Designing a minibinder against a Mytilus VWFA domain-containing protein

Our target is a VWFA domain-containing protein from Mytilus.

Target sequence: MVALPTRVCVQAATQIITVKQNDKPADIGFLLDESGSVGNHDFKSNLAFVTNFVDVFDIGDTTAKISLYAFHQEMGNGFYFNCCIDKESVKSSINKINYTSGGEDFEKALAFAKNNMFQKSNGMRDFSVKILLFFTDGRSSVQDGGKLLHQLGFIVYAVGVGNGVDIEQL

Starting binder: MKILFQKLPGNAVLIFSDEDLNVMYNYLEKGKKDKKDIKKTLEEFKEIAKEAAKKVKGKALLIVQVDGKLHIFEAENN

Modelled complex:
């Protein structure tokens, strides 16, 4: 009598976790939605997140450079990668950004990142990893602009704004 | 250093995990004093990125600075 094991280890579909590691400096851009649906409180929370994010890293030629722009239906206030020589001047520049309510135009913001923020004349470094963090109020239709940036080798993430984001000071 | 976690439609993820924060926090306090730990440290961060991608069934981005250098981990659950 051939007894089959009651638990045949069925070869589950292979769960492949790949990890790509880059040990290079980074140009990290932030696009912050300041539309009316986001509101002043959540916009300030997003600015606080960026401040705490920046505080973890050195700002310099071998480490990180930061650019940030707020946007509504038009581009709002912000600064380019060549703004700042250290994390304190970056944080000072973030502190000057005030909420401006309005509509939204995600594709215009993504085009601004590509055509203006990530330009050598504005401090982008050719050898660095290009990272764009796009902050929105939990709904995002950024597929066309995000797809183009991804095809150009950018790391692009959409970050939701809401009650689920909790950032502790280091 | 902290990881921000936020899952959005369209496979866009920034990872922040309260359960994993203590591991990273303890690393920053323990490992910074011994450069022999750098390889072990980077392998631990690599595993954190893998577990984050697994947890969200998608992608995770982890950026860490060790000894004045950036290490960027993109993990993907395919």
């Amino acid at each position: 009598m051939v007894a089959l094991p009651t638990r045949v280890c069925v070869q589950a579909a292979t769960q492949i976790i790949t990890v790509k590691q880059n040990d290079k400096p980074a140009d990290i851009g932030f696009l912050l939605d300041e539309s009316g649906s986001v509101g002043n409180h959540d916009f300030k929370s997003n600015l606080a997140f960026v401040t705490n994010f920046v505080d973890v890293f050195d700002i310099g030629d071998t480490t990180a450079k930061i650019s940030l722009y707020a946007f509504h239906q038009e581009m709002g206030n912000g600064f380019y990668f060549n703004c700042c020589i250290d994390k304190e001047s970056v944080k000072s520049s973030i502190n000057k950004i005030n909420y401006t309510s309005g509509g939204e135009d995600f594709e215009k913001a993504l085009a601004f990142a590509k055509n203006n923020m990530f330009q050598k004349s504005n401090g982008m470094r050719d050898f660095s990893v290009k990272i764009l963090l796009f902050f929105t109020d939990g709904r995002s239709s950024v597929q066309d602009g995000g797809k183009l940036l991804h095809q150009l080798g950018f790391i692009v993430y959409a970050v939701g704004v809401g009650n689920g984001v909790d950032i502790e000071q280091l | 250093m902290k990881i921000l976690f936020q899952k959005l439609p369209g496979n866009a993820v920034l990872i922040f995990s309260d359960e994993d924060l203590n591991v990273m926090y303890n690393y920053l306090e323990k490992g910074k004093k011994d450069k022999k730990d750098i390889k072990k440290t980077l392998e631990e961060f690599k595993e954190i990125a893998k577990e984050a991608a697994k947890k969200v069934k998608g992608k995770a981005l982890l950026i860490v600075q060790v000894d004045g250098k950036l290490h960027i981990f993109e993990a993907e659950n395919n």

The structures and binding effects that follow, however plausible, are computed predictions rather than measurements.

We begin with three substitutions in the binder: leucine in place of Gln6, tyrosine in place of Phe16 and tryptophan in place of Tyr25. With these, the predicted association with the target seems to hold. Positions 6 and 16 merely exchange one glancing contact for another, while position 25 goes from brushing the target's Leu170 to packing on its Glu168. Small gains and a loss elsewhere may offset each other. The starting design remains our parent sequence, the best so far.

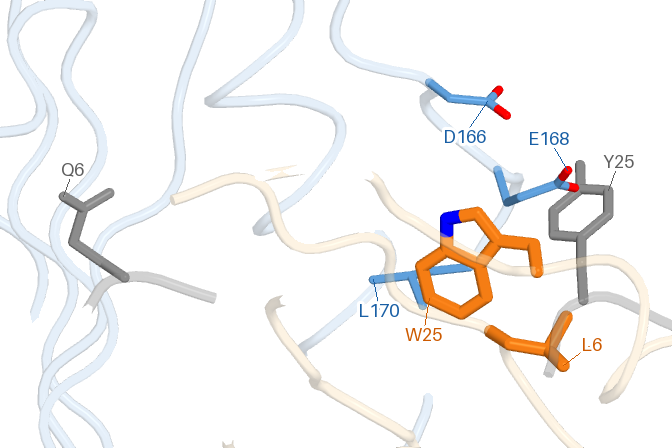
Leucine for Gln6 and tryptophan for Tyr25 near the target's Asp166, Glu168 and Leu170, with the old binder laid onto the new pose, old side chains gray, new ones orange and target residues blue. Here and below, any dashes link polar atoms that lie close in one sampled model; some don't hold up in repeat predictions, and the text doesn't count them.

Introducing valine in place of the binder's Leu70 sharply lowers its predicted affinity. Leucine, on the fourth strand, rests against the target's Pro25, Ala26, Phe57, Thr63 and Ala64. Valine keeps only Ala26, the pose shifts, and a new backbone hydrogen bond to the target's Lys24 does not compensate. The shorter side chain probably cannot span this patch, so we keep leucine.

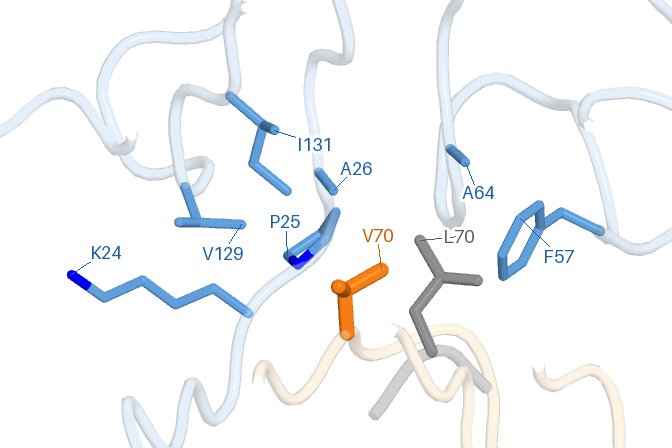
Valine for Leu70, with target residues including Lys24, Pro25, Ala26 and Phe57.

What leucine in place of the binder's Ala60 does to modelled binding is essentially nothing. Although the pose moves, either residue hydrogen-bonds to the target's Tyr157 through its backbone, which any ordinary side chain would allow. Alanine stays.

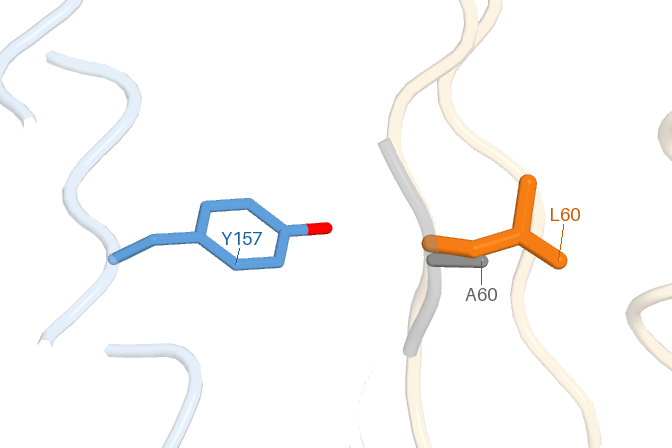
Leucine for Ala60, beside the target's Tyr157.

Glycine in place of Leu21, in a binder loop, is likely an improvement in predicted binding. Leucine had no steady contact, and glycine only grazes the target's Arg139. But the pose shifts: the binder's Asn22 now hydrogen-bonds to Arg139, and its Asn11 packs on the target's Val56 and bonds to that residue's backbone. Losing bulk and gaining flexibility may let the binder settle differently. This variant becomes the parent sequence.

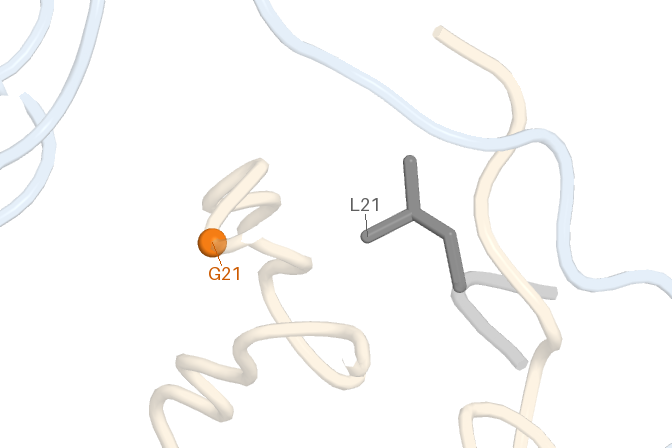
Glycine for Leu21, with the old binder laid onto the new pose and no target residue close enough to draw.

The computed effect of lysine in place of the binder's Leu4, judged against this new parent, is neutral. In the starting design this loop leucine packed on the target's Phe49, Val159 and Val165, but it has since lost steady contact, and lysine finds none either. With little apparently at stake, we leave leucine there.

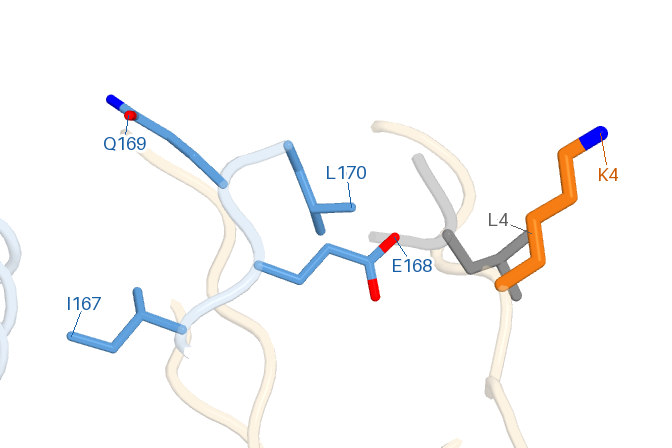
Lysine for Leu4, near the target's Ile167, Glu168, Gln169 and Leu170.

Predicted affinity for the variant with glutamate in place of the binder's Gln65 stays about the same. Glutamine, on the third strand, packs on the target's Phe57 and Asp58 and hydrogen-bonds to both the backbone and side chain of Asp58. Glutamate keeps the packing and the backbone bond and reaches the target's Thr63, but trades the side-chain bond for a close like charge. These changes may cancel, and glutamine stays.

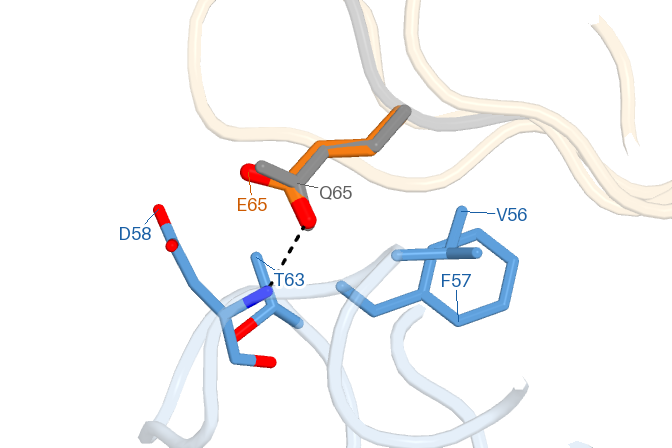
Glutamate for Gln65, with the target's Val56, Phe57, Asp58 and Thr63.

With lysine in place of the binder's Asn22, the modelled association seems to hold. The loop gives up its hydrogen bond to the target's Arg139 and just brushes its Val165, while the binder's Tyr27 loses the target's Val56. That hydrogen bond therefore looks dispensable. The parent is unchanged.

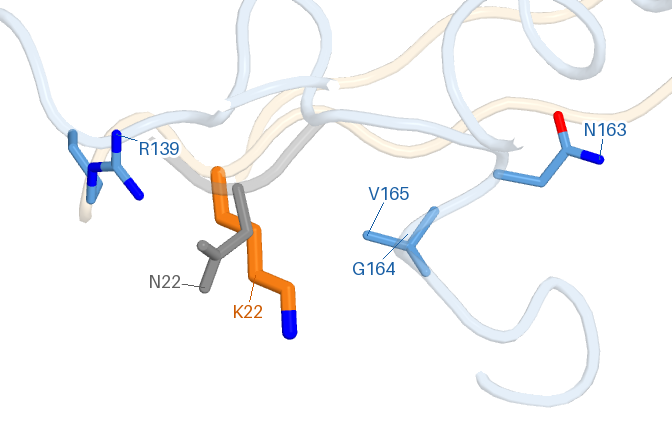
Lysine for Asn22, near the target's Arg139 and Val165.

Introducing glutamine in place of Asn78, at the end of the binder's fourth strand, preserves its predicted affinity. Both amides hydrogen-bond to the target's Thr18, and the backbone pairing with its Ile16 survives. The longer glutamine also packs on both residues, to no evident benefit, so we keep asparagine.

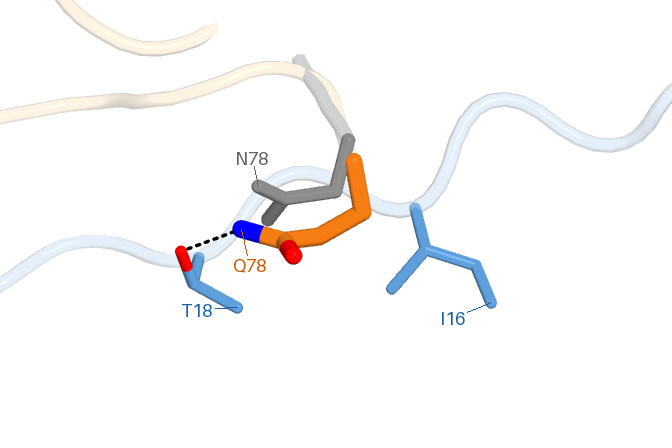
Glutamine for Asn78, beside the target's Ile16 and Thr18.

What tyrosine in place of the binder's Ile63 does to predicted binding is reduce it greatly. Isoleucine, on the third strand, packs against the target's hydrophobic Phe57 and Ile131. With tyrosine the complex cannot be modelled reliably, so we have no new contacts to read. A large ring with a polar hydroxyl plausibly fits poorly there. Isoleucine stays.

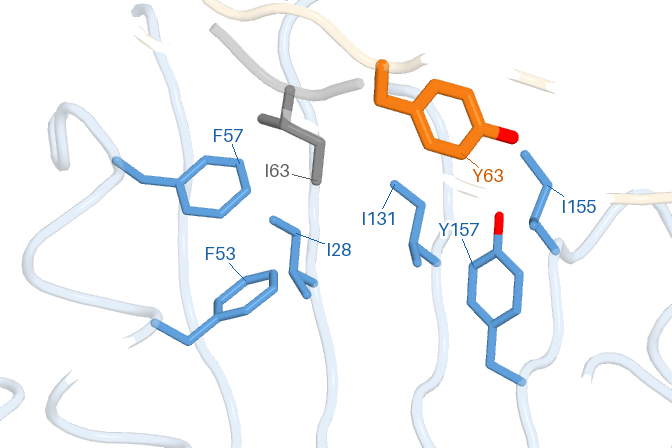
Tyrosine for Ile63, with target residues including Phe53, Phe57, Ile131 and Tyr157.

Next we put asparagine in place of the binder's Lys2, phenylalanine in place of Leu61 and alanine in place of Glu74. Together they are likely a large setback for predicted binding, and no dependable pose emerges. Lys2 only grazed the target's Glu168. Leu61, however, packed on its Ile131, Ile155 and Tyr157, and Glu74 on its Lys20 and Ile155. Crowding at 61 or lost packing at 74 could be responsible, but we cannot separate them. None is carried forward.

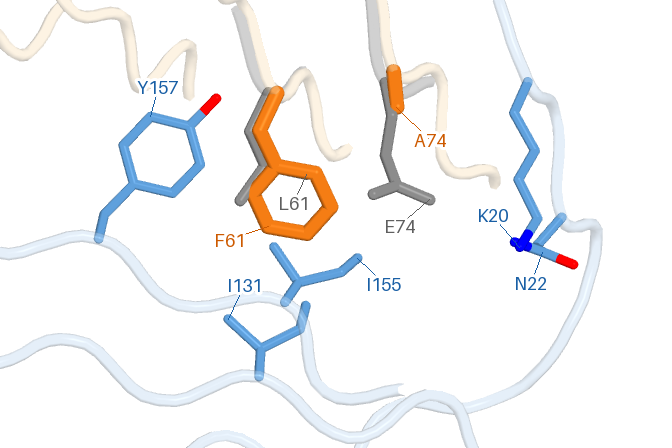
Alanine for Glu74 and phenylalanine for Leu61, laid onto the earlier design's pose, near the target's Lys20, Ile131, Ile155 and Tyr157.

Now we combine lysine in place of the binder's Asn22, leucine in place of Asn26 and isoleucine in place of Leu28. The computed effect on binding, judged against the parent, is an improvement. Lys22 only skims the target's Arg139 and Ala158. On the second strand, Asn26 had barely reached the target's Ile167, and Leu28 had no steady contact. Now Leu26 packs on the target's Phe49, while Ile28 packs on its Phe49, Asn52 and Phe53 and pairs backbone to backbone with its Glu168.

Nonpolar side chains suit these aromatic helix residues, and isoleucine favors a strand conformation. Since Lys22 alone was neutral, the strand substitutions are the likelier source of the gain, though neither was tested alone. All three enter the parent sequence.

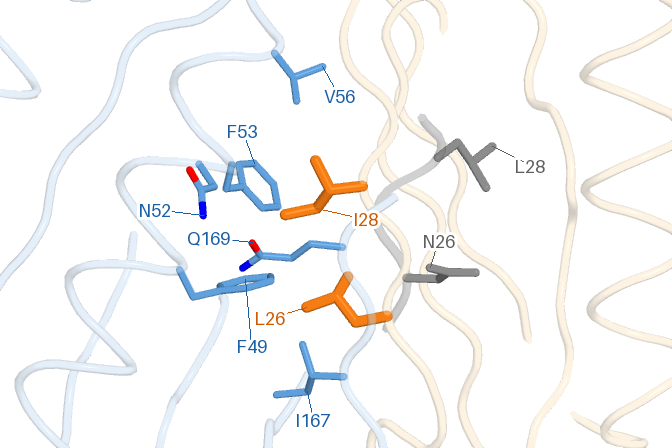
Isoleucine for Leu28 and leucine for Asn26, with the old binder laid onto the new pose, near the target's Phe49, Asn52 and Phe53.

Predicted affinity for the variant with arginine in place of the binder's Tyr25 stays about level. Both residues pack on the target's Asp166. Arginine adds a salt bridge to it, and the binder's Lys22 gains a hydrogen bond to the target's Ser140. Such polar contacts compete with water, which may be why they add so little. We keep tyrosine.

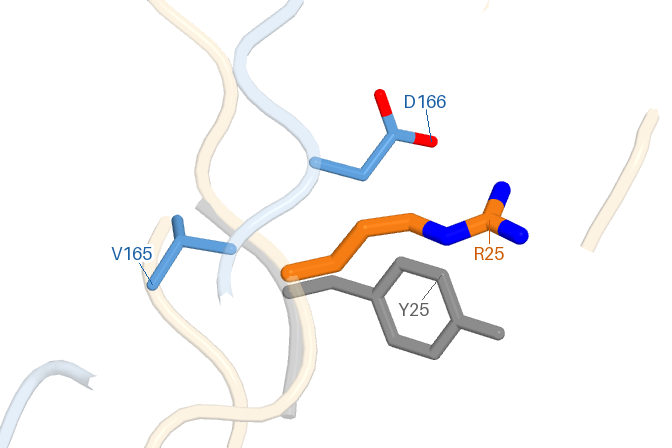
Arginine for Tyr25, beside the target's Val165 and Asp166.

With lysine in place of the binder's Leu61, the predicted association seems to deteriorate badly. Leucine, on the third strand, lay against the target's Ile155 and Tyr157, whereas the lysine variant cannot be placed with any confidence. Burying a charge there would be costly. Together with the earlier phenylalanine-containing variant, this suggests a need for moderate size as well as hydrophobicity, though only lysine was tested alone. Leucine stays.

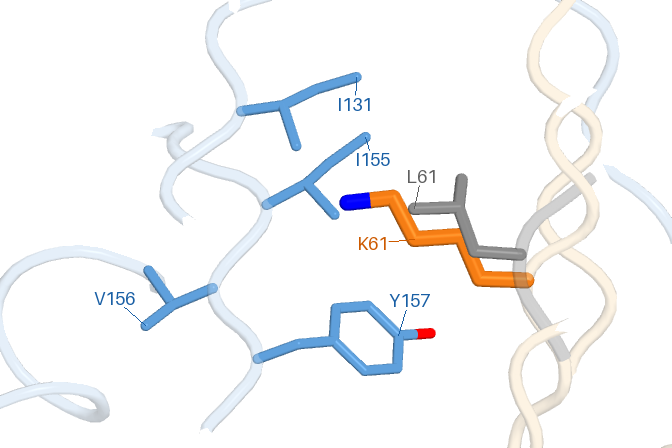
Lysine for Leu61, laid onto the earlier design's pose, near the target's Ile131, Ile155 and Tyr157.

Introducing methionine in place of Leu42, in the binder's helix, leaves its predicted affinity about where it was. Either side chain just skims the target's Gln21, so this conservative exchange at the margin changes little. The parent stands.

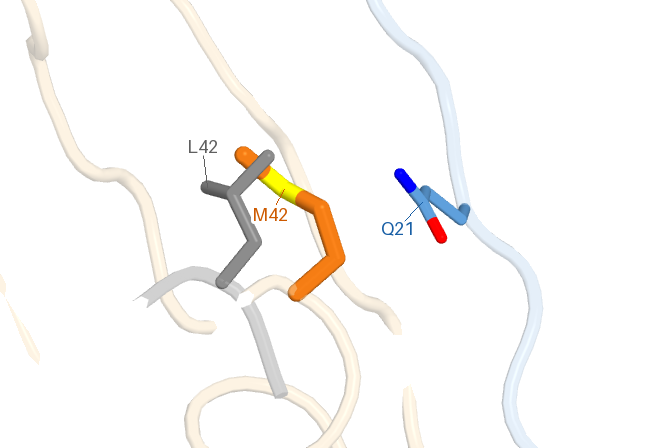
Methionine for Leu42, beside the target's Gln21.

What tyrosine in place of the binder's Gly21 does to modelled binding is reduce it severely. In the current parent, glycine forms a backbone hydrogen bond with the target's Ala158; with tyrosine, no trustworthy pose is found. Glycine also outperformed leucine, so we infer that this loop needs little bulk, or a backbone shape that glycine adopts easily. We keep it.

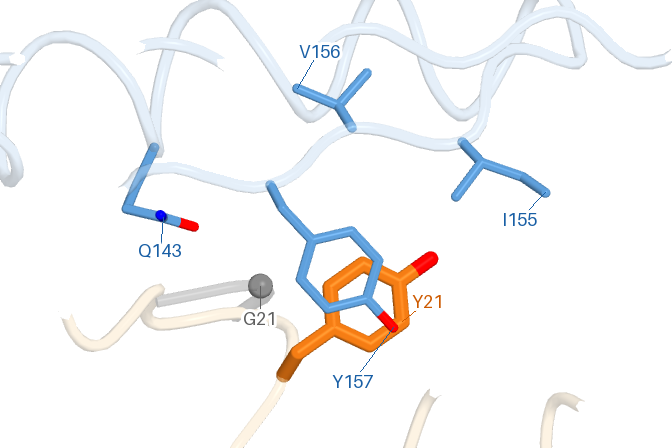
Tyrosine for Gly21, laid onto the earlier design's pose, near the target's Gln143, Ile155, Val156 and Tyr157.

The best design overall thus carries Gly21, Lys22, Leu26 and Ile28. It is predicted to bind far better than the starting design, with a confidently modelled interface.

Final binder: MKILFQKLPGNAVLIFSDEDGKVMYLYIEKGKKDKKDIKKTLEEFKEIAKEAAKKVKGKALLIVQVDGKLHIFEAENN

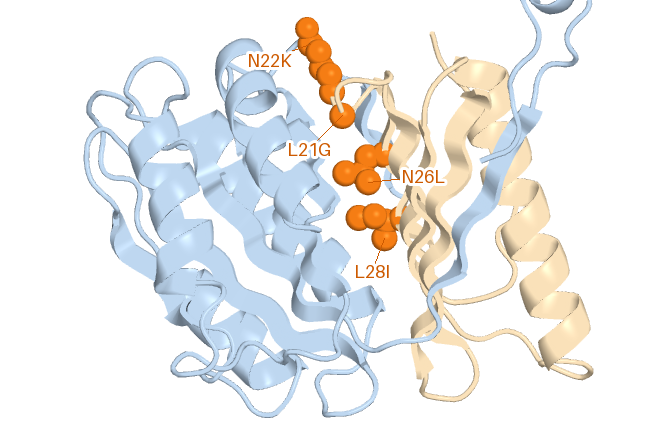
The whole final complex, with the target pale blue, the binder pale orange and side chains that differ from the start as orange spheres.

So what does this target want? The predictions favor backbone pairing supported by well-fitted aliphatic side chains. The binder's Ile72, Glu74, Glu76 and Asn78 pair with the target's Asn22, Lys20, Thr18 and Ile16, respectively. The binder's Gly21 and Val23 bond to the target's Ala158, and its Ile28 to the target's Glu168.

For side chains, the predictions favor leucine at binder position 70 and isoleucine at 63, both against the target's Phe57, and leucine at 61 against its Ile155 and Tyr157. They also favor glycine at 21 and, taken together, leucine at 26 and isoleucine at 28 over the target's Phe49 and Phe53. They argue against shortening 70, enlarging 63 to tyrosine, putting a charge at 61 or adding bulk at 21. Binder positions 4, 22, 25, 42, 60, 65 and 78 tolerate the substitutions tried, but an extra salt bridge or marginal contact there brings no clear predicted gain.